# Side-chain swaps in a nanobody against a Clostridium TipAS domain protein

The target is a TipAS antibiotic-recognition domain-containing protein from Clostridium.

Target sequence: MKGDEVFTLFDKLYIEAYKKEHGKEVEKIYKNNIYKEIYKNVSKYTKQDWQNLKERLNYIYEDMIVLMDRDPGSVSVQALVEELRKYYSDSFYKCDLIMFRALGRLYIEDKSFREKINHKKDGLAEFLSEAIEIYCDIHENRL

Starting nanobody, numbered sequentially along the chain: QVQLQESGGGLVQPGGSLRLSCAASGTTFSINNVGWYRQAPGKERELVASIIEGDVTIYAESVEGRFTISRDNVKNTLYLQMNSLKPEDTAMYYCRDNIRVSWGQGTQVTVSS

The predicted pose of the binder on its target:
Amino acid sequence: MKGDEVFTLFDKLYIEAYKKEHGKEVEKIYKNNIYKEIYKNVSKYTKQDWQNLKERLNYIYEDMIVLMDRDPGSVSVQALVEELRKYYSDSFYKCDLIMFRALGRLYIEDKSFREKINHKKDGLAEFLSEAIEIYCDIHENRL
Amino acid sequence: QVQLQESGGGLVQPGGSLRLSCAASGTTFSINNVGWYRQAPGKERELVASIIEGDVTIYAESVEGRFTISRDNVKNTLYLQMNSLKPEDTAMYYCRDNIRVSWGQGTQVTVSS
């Protein structure tokens, strides 16, 4: 993933997260704050940092592929889903439940994103989407 | 950079046990997302066991109940206890730190009748 790809991804996530909401001023302030956070983080990354971020994400997907035949709500799958959320939070922006649910939906609703993910293993995008929805449902009920 | 060195492989009869060790040097293992992977001849490398967030462990279905992953943070070492070994477990075994993006050289495990 490259720096400009992160901003493109965030724009897609924001649209997905707030497609039911009209552009309220509070939501615009939220978007601007996250955009600043992304810029602050990615502006310092070296070429090696970007390569390591790419490999770290690939490792999460590889381990998820091993779990694809399990219940997407199982403890092991949900723990790896947590690692995926932390990957984005540690690397780019604080990935709250609204944005993370949007990521899960983007895996299946964006043709380019779905095809890229399913190239790794057929059905992976759909499995991730379901597992992320479950994750977000569980964590919203605990708030 | 973390440097990883596997040990404890060898030749063992079916039903036997081995304990693999992976010593980290240069720096410490990541707190989580560290694991064991294996590659048999003619096959792709696959996950065997991993420790992830919250000390949750993941096992491949083929080894669950027979293998146990553990770590000793004082010794900066990751372990794989392998019991009830089968010929199908024959492979080169690697440890990997998924956060630091680092592999070991591997240790050979051979289970032959």
């Amino acid at each position: 993933m490259k720096g400009d790809e992160v901003f493109t991804l965030f724009d897609k996530l924001y649209i997905e997260a707030y497609k039911k909401e009209h552009g309220k001023e509070v939501e615009k302030i939220y978007k601007n704050n996250i955009y600043k956070e992304i810029y602050k983080n990615v502006s310092k990354y070296t070429k090696q940092d970007w390569q390591n971020l790419k490999e770290r994400l690939n490792y999460i997907y590889e381990d998820m592929i091993v779990l694809m035949d399990r219940d997407p709500g199982s403890v092991s799958v949900q723990a790896l889903v947590e690692e995926l959320r932390k990957y984005y939070s540690d690397s780019f922006y604080k990935c709250d439940l609204i944005m993370f649910r949007a990521l899960g939906r983007l895996y299946i609703e964006d043709k380019s994103f779905r095809e890229k993910i399913n190239h790794k293993k057929d059905g992976l995008a759909e499995f991730l989407s379901e597992a992320i929805e479950i994750y977000c449902d569980i964590h919203e009920n605990r708030l | 950079q973390v440097q990883l060195q596997e040990s404890g492989g060898g030749l063992v009869q079916p039903g036997g046990s081995l304990r693999l060790s992976c010593a980290a040097s240069g720096t410490t293992f990541s707190i989580n997302n560290v694991g064991w992977y294996r590659q048999a001849p003619g096959k792709e490398r696959e996950l065997v066991a991993s420790i992830i967030e919250g000390d949750v462990t993941i096992y491949a279905e083929s080894v669950e109940g027979r293998f146990t992953i553990s770590r000793d943070n004082v010794k900066n070492t990751l372990y794989l206890q392998m019991n009830s070994l089968k010929p199908e477990d024959t492979a080169m075994y690697y440890c990997r730190d998924n956060i630091r993006v680092s592999w070991g050289q591997g240790t050979q495990v051979t289970v032959s009748s």

All structures, and the effects of every swap, are computed predictions rather than measurements.

## R96->G

The binder's R96, in CDR3, lies against target Y59 and forms salt bridges with target E62 and D63. Should R96->G be adopted, the target is predicted to be held far more weakly than by the baseline, the best design so far. The mutant has no reliable binding pose. Glycine removes both the charge and the packing surface, and either loss could be responsible.

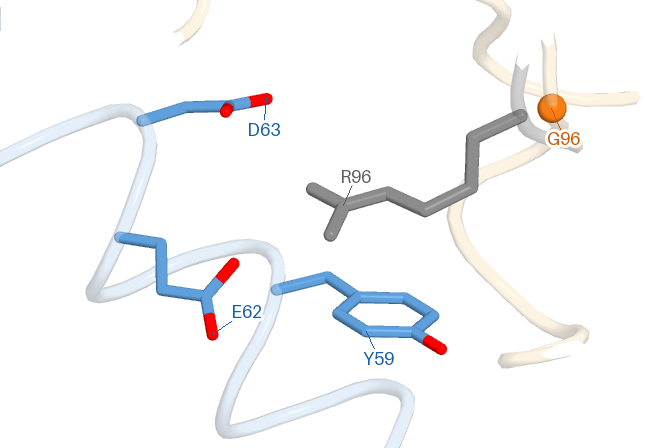
R96->G laid onto the baseline's pose near target Y59, E62 and D63, with the old side chain gray, the new one orange and target residues blue. These views use one predicted model apiece and draw its polar contacts as dashes; the text counts only contacts that most of the models share.

## R96->M

R96->M puts a long, neutral side chain where arginine meets target Y59, E62 and D63. The predicted outcome is a greatly destabilized complex, with no dependable pose. Methionine could in principle still cover the tyrosine, so the missing salt bridges are the likelier cause.

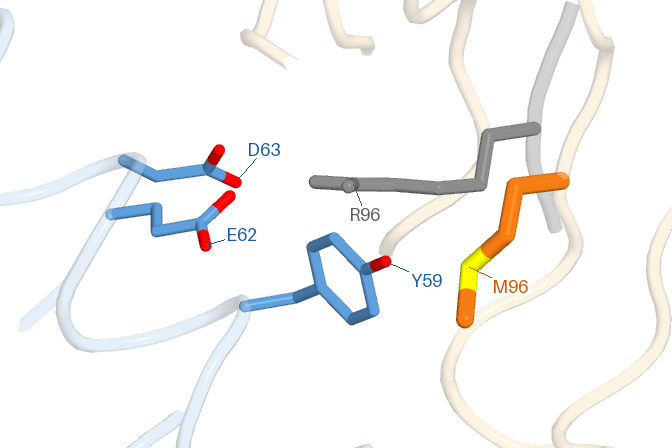
R96->M with target Y59, E62 and D63.

## N98->R

The binder's N98, also in CDR3, rests on target Y59 and hydrogen-bonds to target D63. N98->R is predicted to rank far below the baseline, and its placement on the target is uncertain. Although a positive charge might seem suited to D63, arginine may be too long for this space or may crowd the binder's R96.

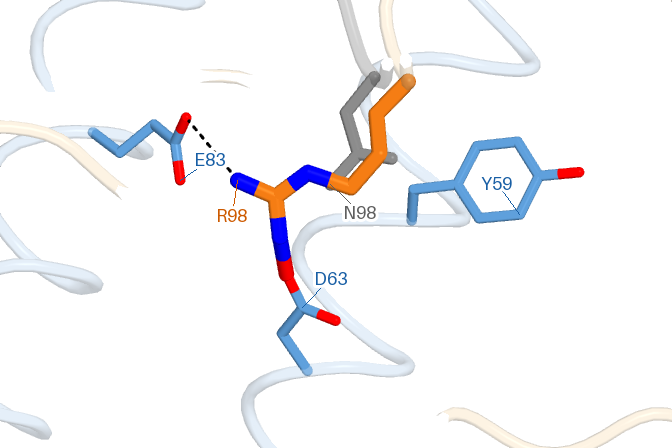
N98->R with target Y59, D63 and E83.

## I52->N

In CDR2, the binder's I52 packs against target A79 and L80. Per the model, binding after I52->N moves downward from the baseline.

The asparagine only grazes target A79 and E83. Binder V101 gains contact with target R56, but binder E53 stops packing against target E83, and binder R96 loses its salt bridge to target E62. Asparagine probably fits this small nonpolar patch poorly, having no methyl group to offer it.

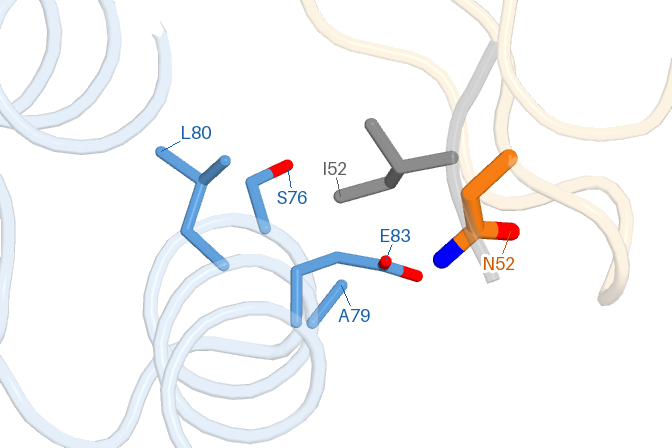
I52->N with target S76, A79, L80 and E83.

## R96->H

R96->H replaces the arginine that spans target Y59, E62 and D63 with a polar ring. The swap is expected to make a far looser binder than the baseline, and no convincing pose emerges. Histidine is shorter and mostly uncharged at neutral pH, so it probably cannot bridge the two acids.

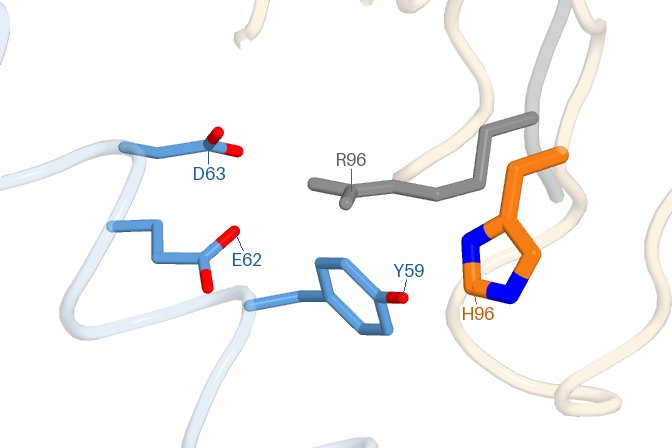
R96->H with target Y59, E62 and D63.

## R96->L

R96->L presents a branched hydrocarbon to the same target residues, Y59, E62 and D63. The computed verdict is a severely impaired binder with no settled pose. Leucine would leave both carboxylates without their positive partner, which nonpolar contact apparently cannot offset.

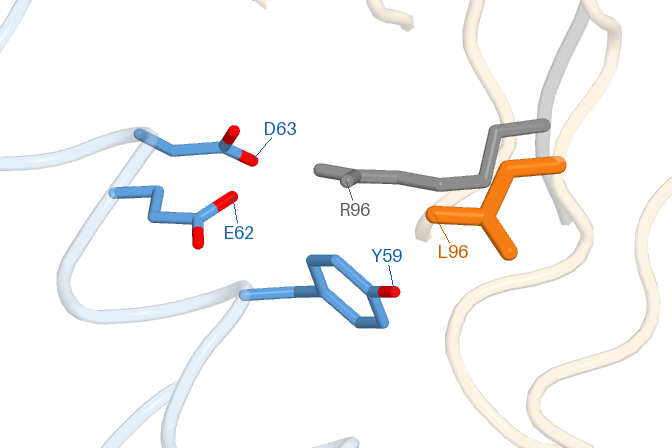
R96->L with target Y59, E62 and D63.

## I99->L

The binder's I99, in CDR3, leans on target R56. Should I99->L be adopted, the modelled hold on the target becomes far weaker, and the pose is no longer reliable. The single original contact does not explain so large an effect. Leucine matches isoleucine in size but branches one carbon farther from the backbone, which may change the fit or the loop's shape.

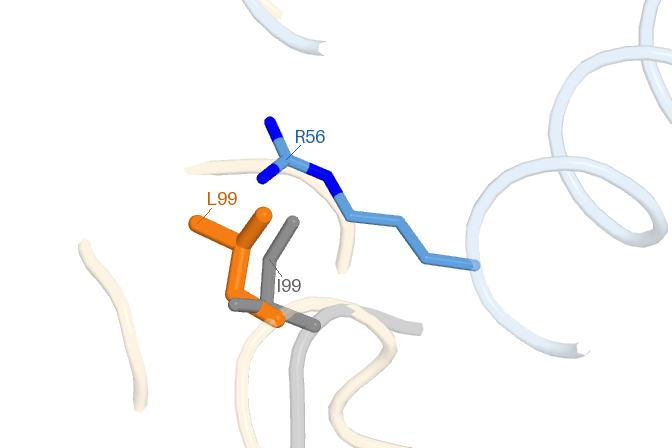
I99->L with target R56.

## I58->D

The binder's I58, in CDR2, makes a hydrophobic contact with target L67. The predicted outcome of I58->D is a strongly destabilized complex that lacks a credible pose. Aspartate would press a charge against a leucine, probably giving up water without gaining a partner.

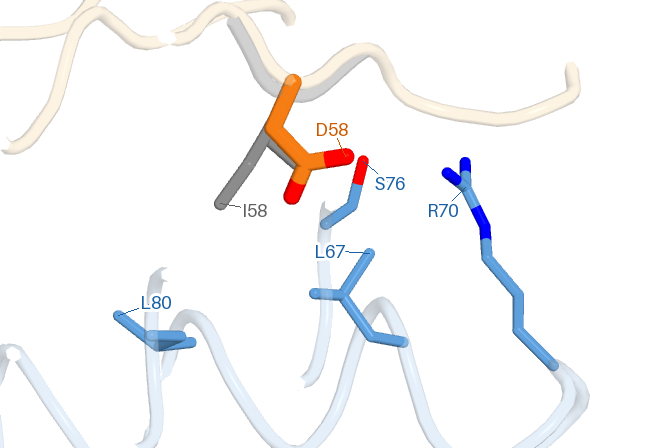
I58->D laid onto the baseline's pose, with target L67, R70, S76 and L80.

## T57->E

The binder's T57, in CDR2, only brushes target S76. T57->E is predicted to rank below the baseline. Glutamate makes the same marginal contact, so the contacts leave the decline unexplained. Added negative charge may be unwelcome near a largely acidic target surface.

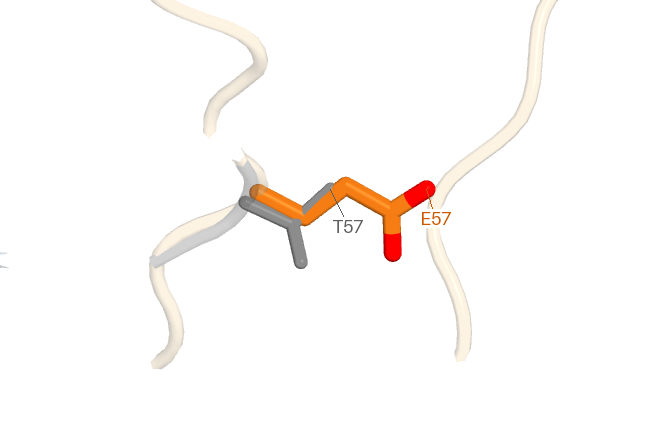
T57->E, with no target residue close enough to be drawn.

## E53->K

The binder's E53, in CDR2, has mixed surroundings. It packs against target E82 and E83, makes a backbone hydrogen bond to E83 and forms a salt bridge with target K86, but its charge also lies close to that of E83.

Per the model, binding after E53->K moves sharply downward, with no trustworthy pose. Reversing the charge may simply exchange repulsion from E83 for repulsion from K86, while keeping a long side chain in a confined spot.

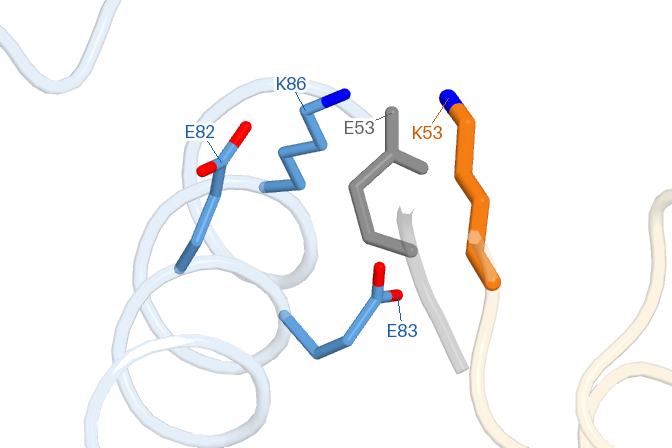
E53->K with target E82, E83 and K86.

## S50->H

The binder's S50, in CDR2, sits just within reach of target D63. S50->H is expected to make a far looser binder, and the mutant cannot be placed with confidence. The ring may crowd the region where binder Y37, R96 and N98 all engage D63.

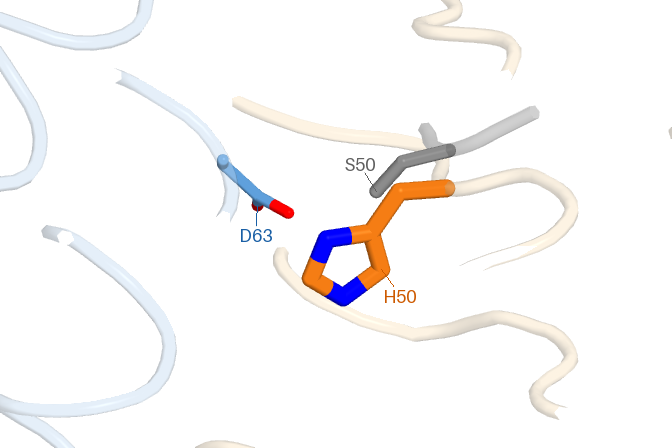
S50->H with target D63.

## R96->V

R96->V shortens the binder side chain that reaches target Y59, E62 and D63. The computed verdict is a greatly impaired binder, again without a reliable pose. Glycine, methionine, histidine, leucine and valine differ widely in shape yet fare alike, which points to a need for arginine's positive charge at the end of a long side chain.

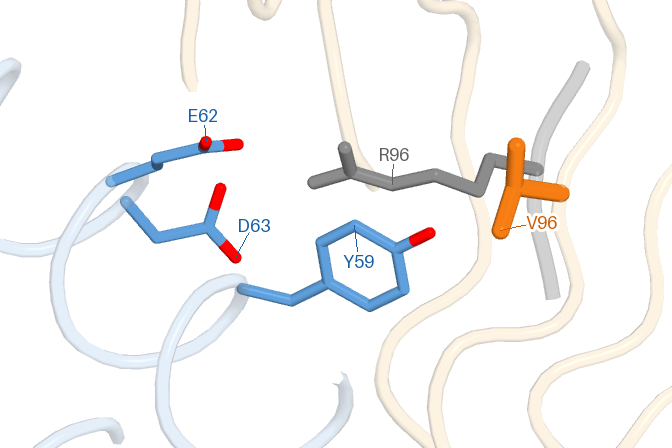
R96->V with target Y59, E62 and D63.

## E53->V

E53->V removes the binder's charge from among target E82, E83 and K86. Should it be adopted, the target is predicted to be held far more weakly, with no well-defined pose. Relieving the repulsion from E83 is evidently not enough. A branched, nonpolar side chain may sit badly among charged groups to which it cannot hydrogen-bond.

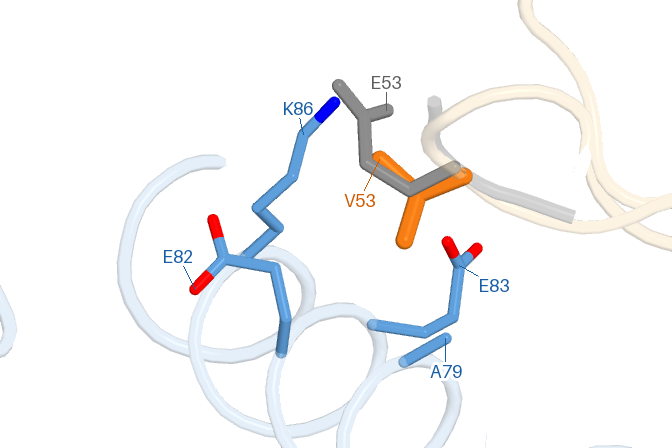
E53->V with target A79, E82, E83 and K86.

## E53->S

E53->S puts a small hydroxyl side chain in place of the glutamate that contacts target E82, E83 and K86. The predicted outcome is a more stable complex, and this mutant becomes the baseline.

The serine itself only skims target A79. Elsewhere, binder N32 gains a hydrogen bond to target E83 and binder V101 gains contact with target R56, while binder E64 loses its salt bridge to target R70. Serine probably relieves the repulsion from E83 without lysine's charge or valine's nonpolar bulk. The salt bridge to K86 appears dispensable.

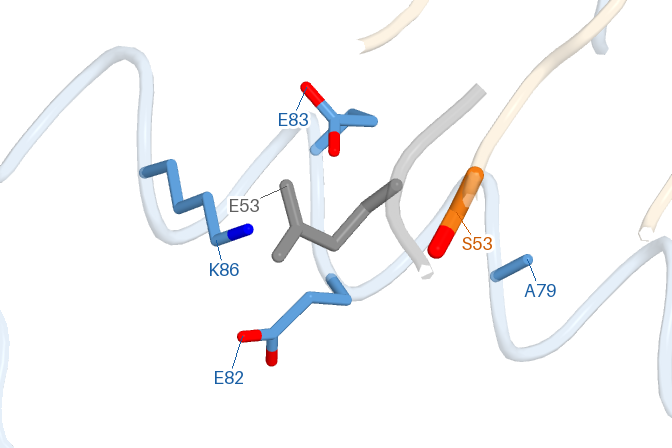
E53->S with target A79, E82, E83 and K86.

## I52->T

With S53 in place, I52->T alters the binder residue that packs against target A79 and L80. The mutant is predicted to rank above the baseline, and the swap is carried forward.

Threonine packs against target A79 and E83. Binder N33 also gains packing with E83, as do binder Y37 and L47 with target D63. The hydrogen bonds from binder N32 to E83 and from binder N98 to D63 are lost, along with the contact between binder V56 and target V75.

Unlike asparagine, threonine keeps isoleucine's branch next to the backbone and a methyl group, which may suit A79 while its hydroxyl tolerates E83. The comparison is imperfect, because asparagine was tried with E53 still present.

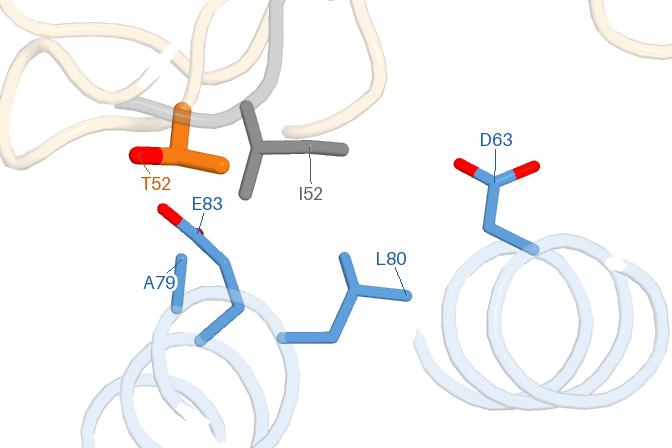
I52->T with target D63, A79, L80 and E83.

## I99->V

On the baseline carrying T52 and S53, I99->V trims one carbon from the binder side chain that leans on target R56. Per the model, binding moves upward, and the swap is kept.

Valine retains the contact with R56, so the contacts do not account for the gain. Valine and isoleucine both branch next to the backbone and leucine does not, suggesting that this shape matters and that the smaller version fits more easily.

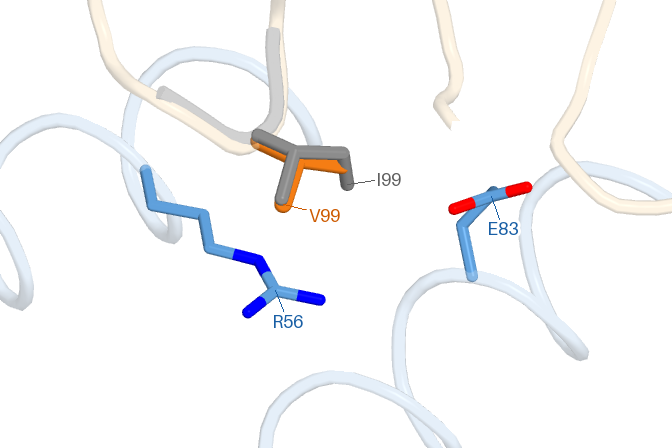
I99->V with target R56 and E83.

## What the target wants from a binder

The best design overall combines E53->S, I52->T and I99->V. It is predicted to bind far better than the starting nanobody, with a confidently modelled interface.

Final sequence: QVQLQESGGGLVQPGGSLRLSCAASGTTFSINNVGWYRQAPGKERELVASITSGDVTIYAESVEGRFTISRDNVKNTLYLQMNSLKPEDTAMYYCRDNVRVSWGQGTQVTVSS

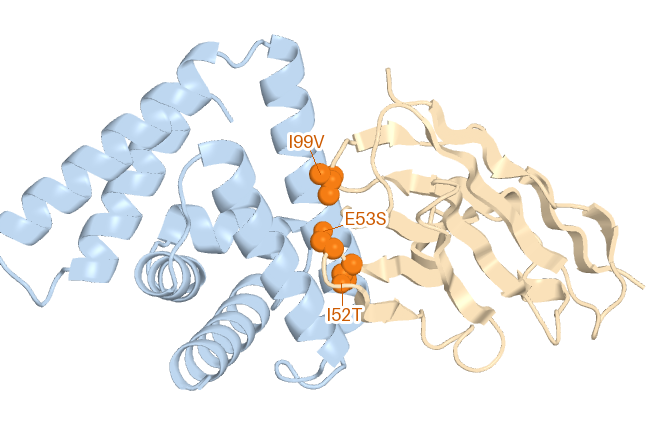
The final complex, with the target pale blue, the binder pale orange and the side chains changed by I52->T, E53->S and I99->V as orange spheres.

The predictions favor keeping arginine at binder position 96, where it pairs with target E62 and D63 and lies against target Y59. Binder Y37 and L47 also engage D63, while binder V101 and W103 contact that target tyrosine. Nearby, the original serine at 50 and asparagine at 98 are preferred to the larger residues tried.

The target's nonpolar patch is best met by hydrophobic side chains. In the final model, binder I58 covers target L67, S76 and L80, and binder V56 meets target V75 and A79.

Around target E83, the predictions favor small, neutral, hydroxyl-bearing residues. Binder T52 packs against A79 and E83, and in the final model binder S53 hydrogen-bonds to E83 and rests against target K86. Opposite target R56, they favor a compact valine at binder position 99.

The changes to avoid, by these predictions, are removing the charge at binder position 96, enlarging 50 or 98, adding an acid at 57 or 58, and placing asparagine at 52, lysine or valine at 53, or leucine at 99.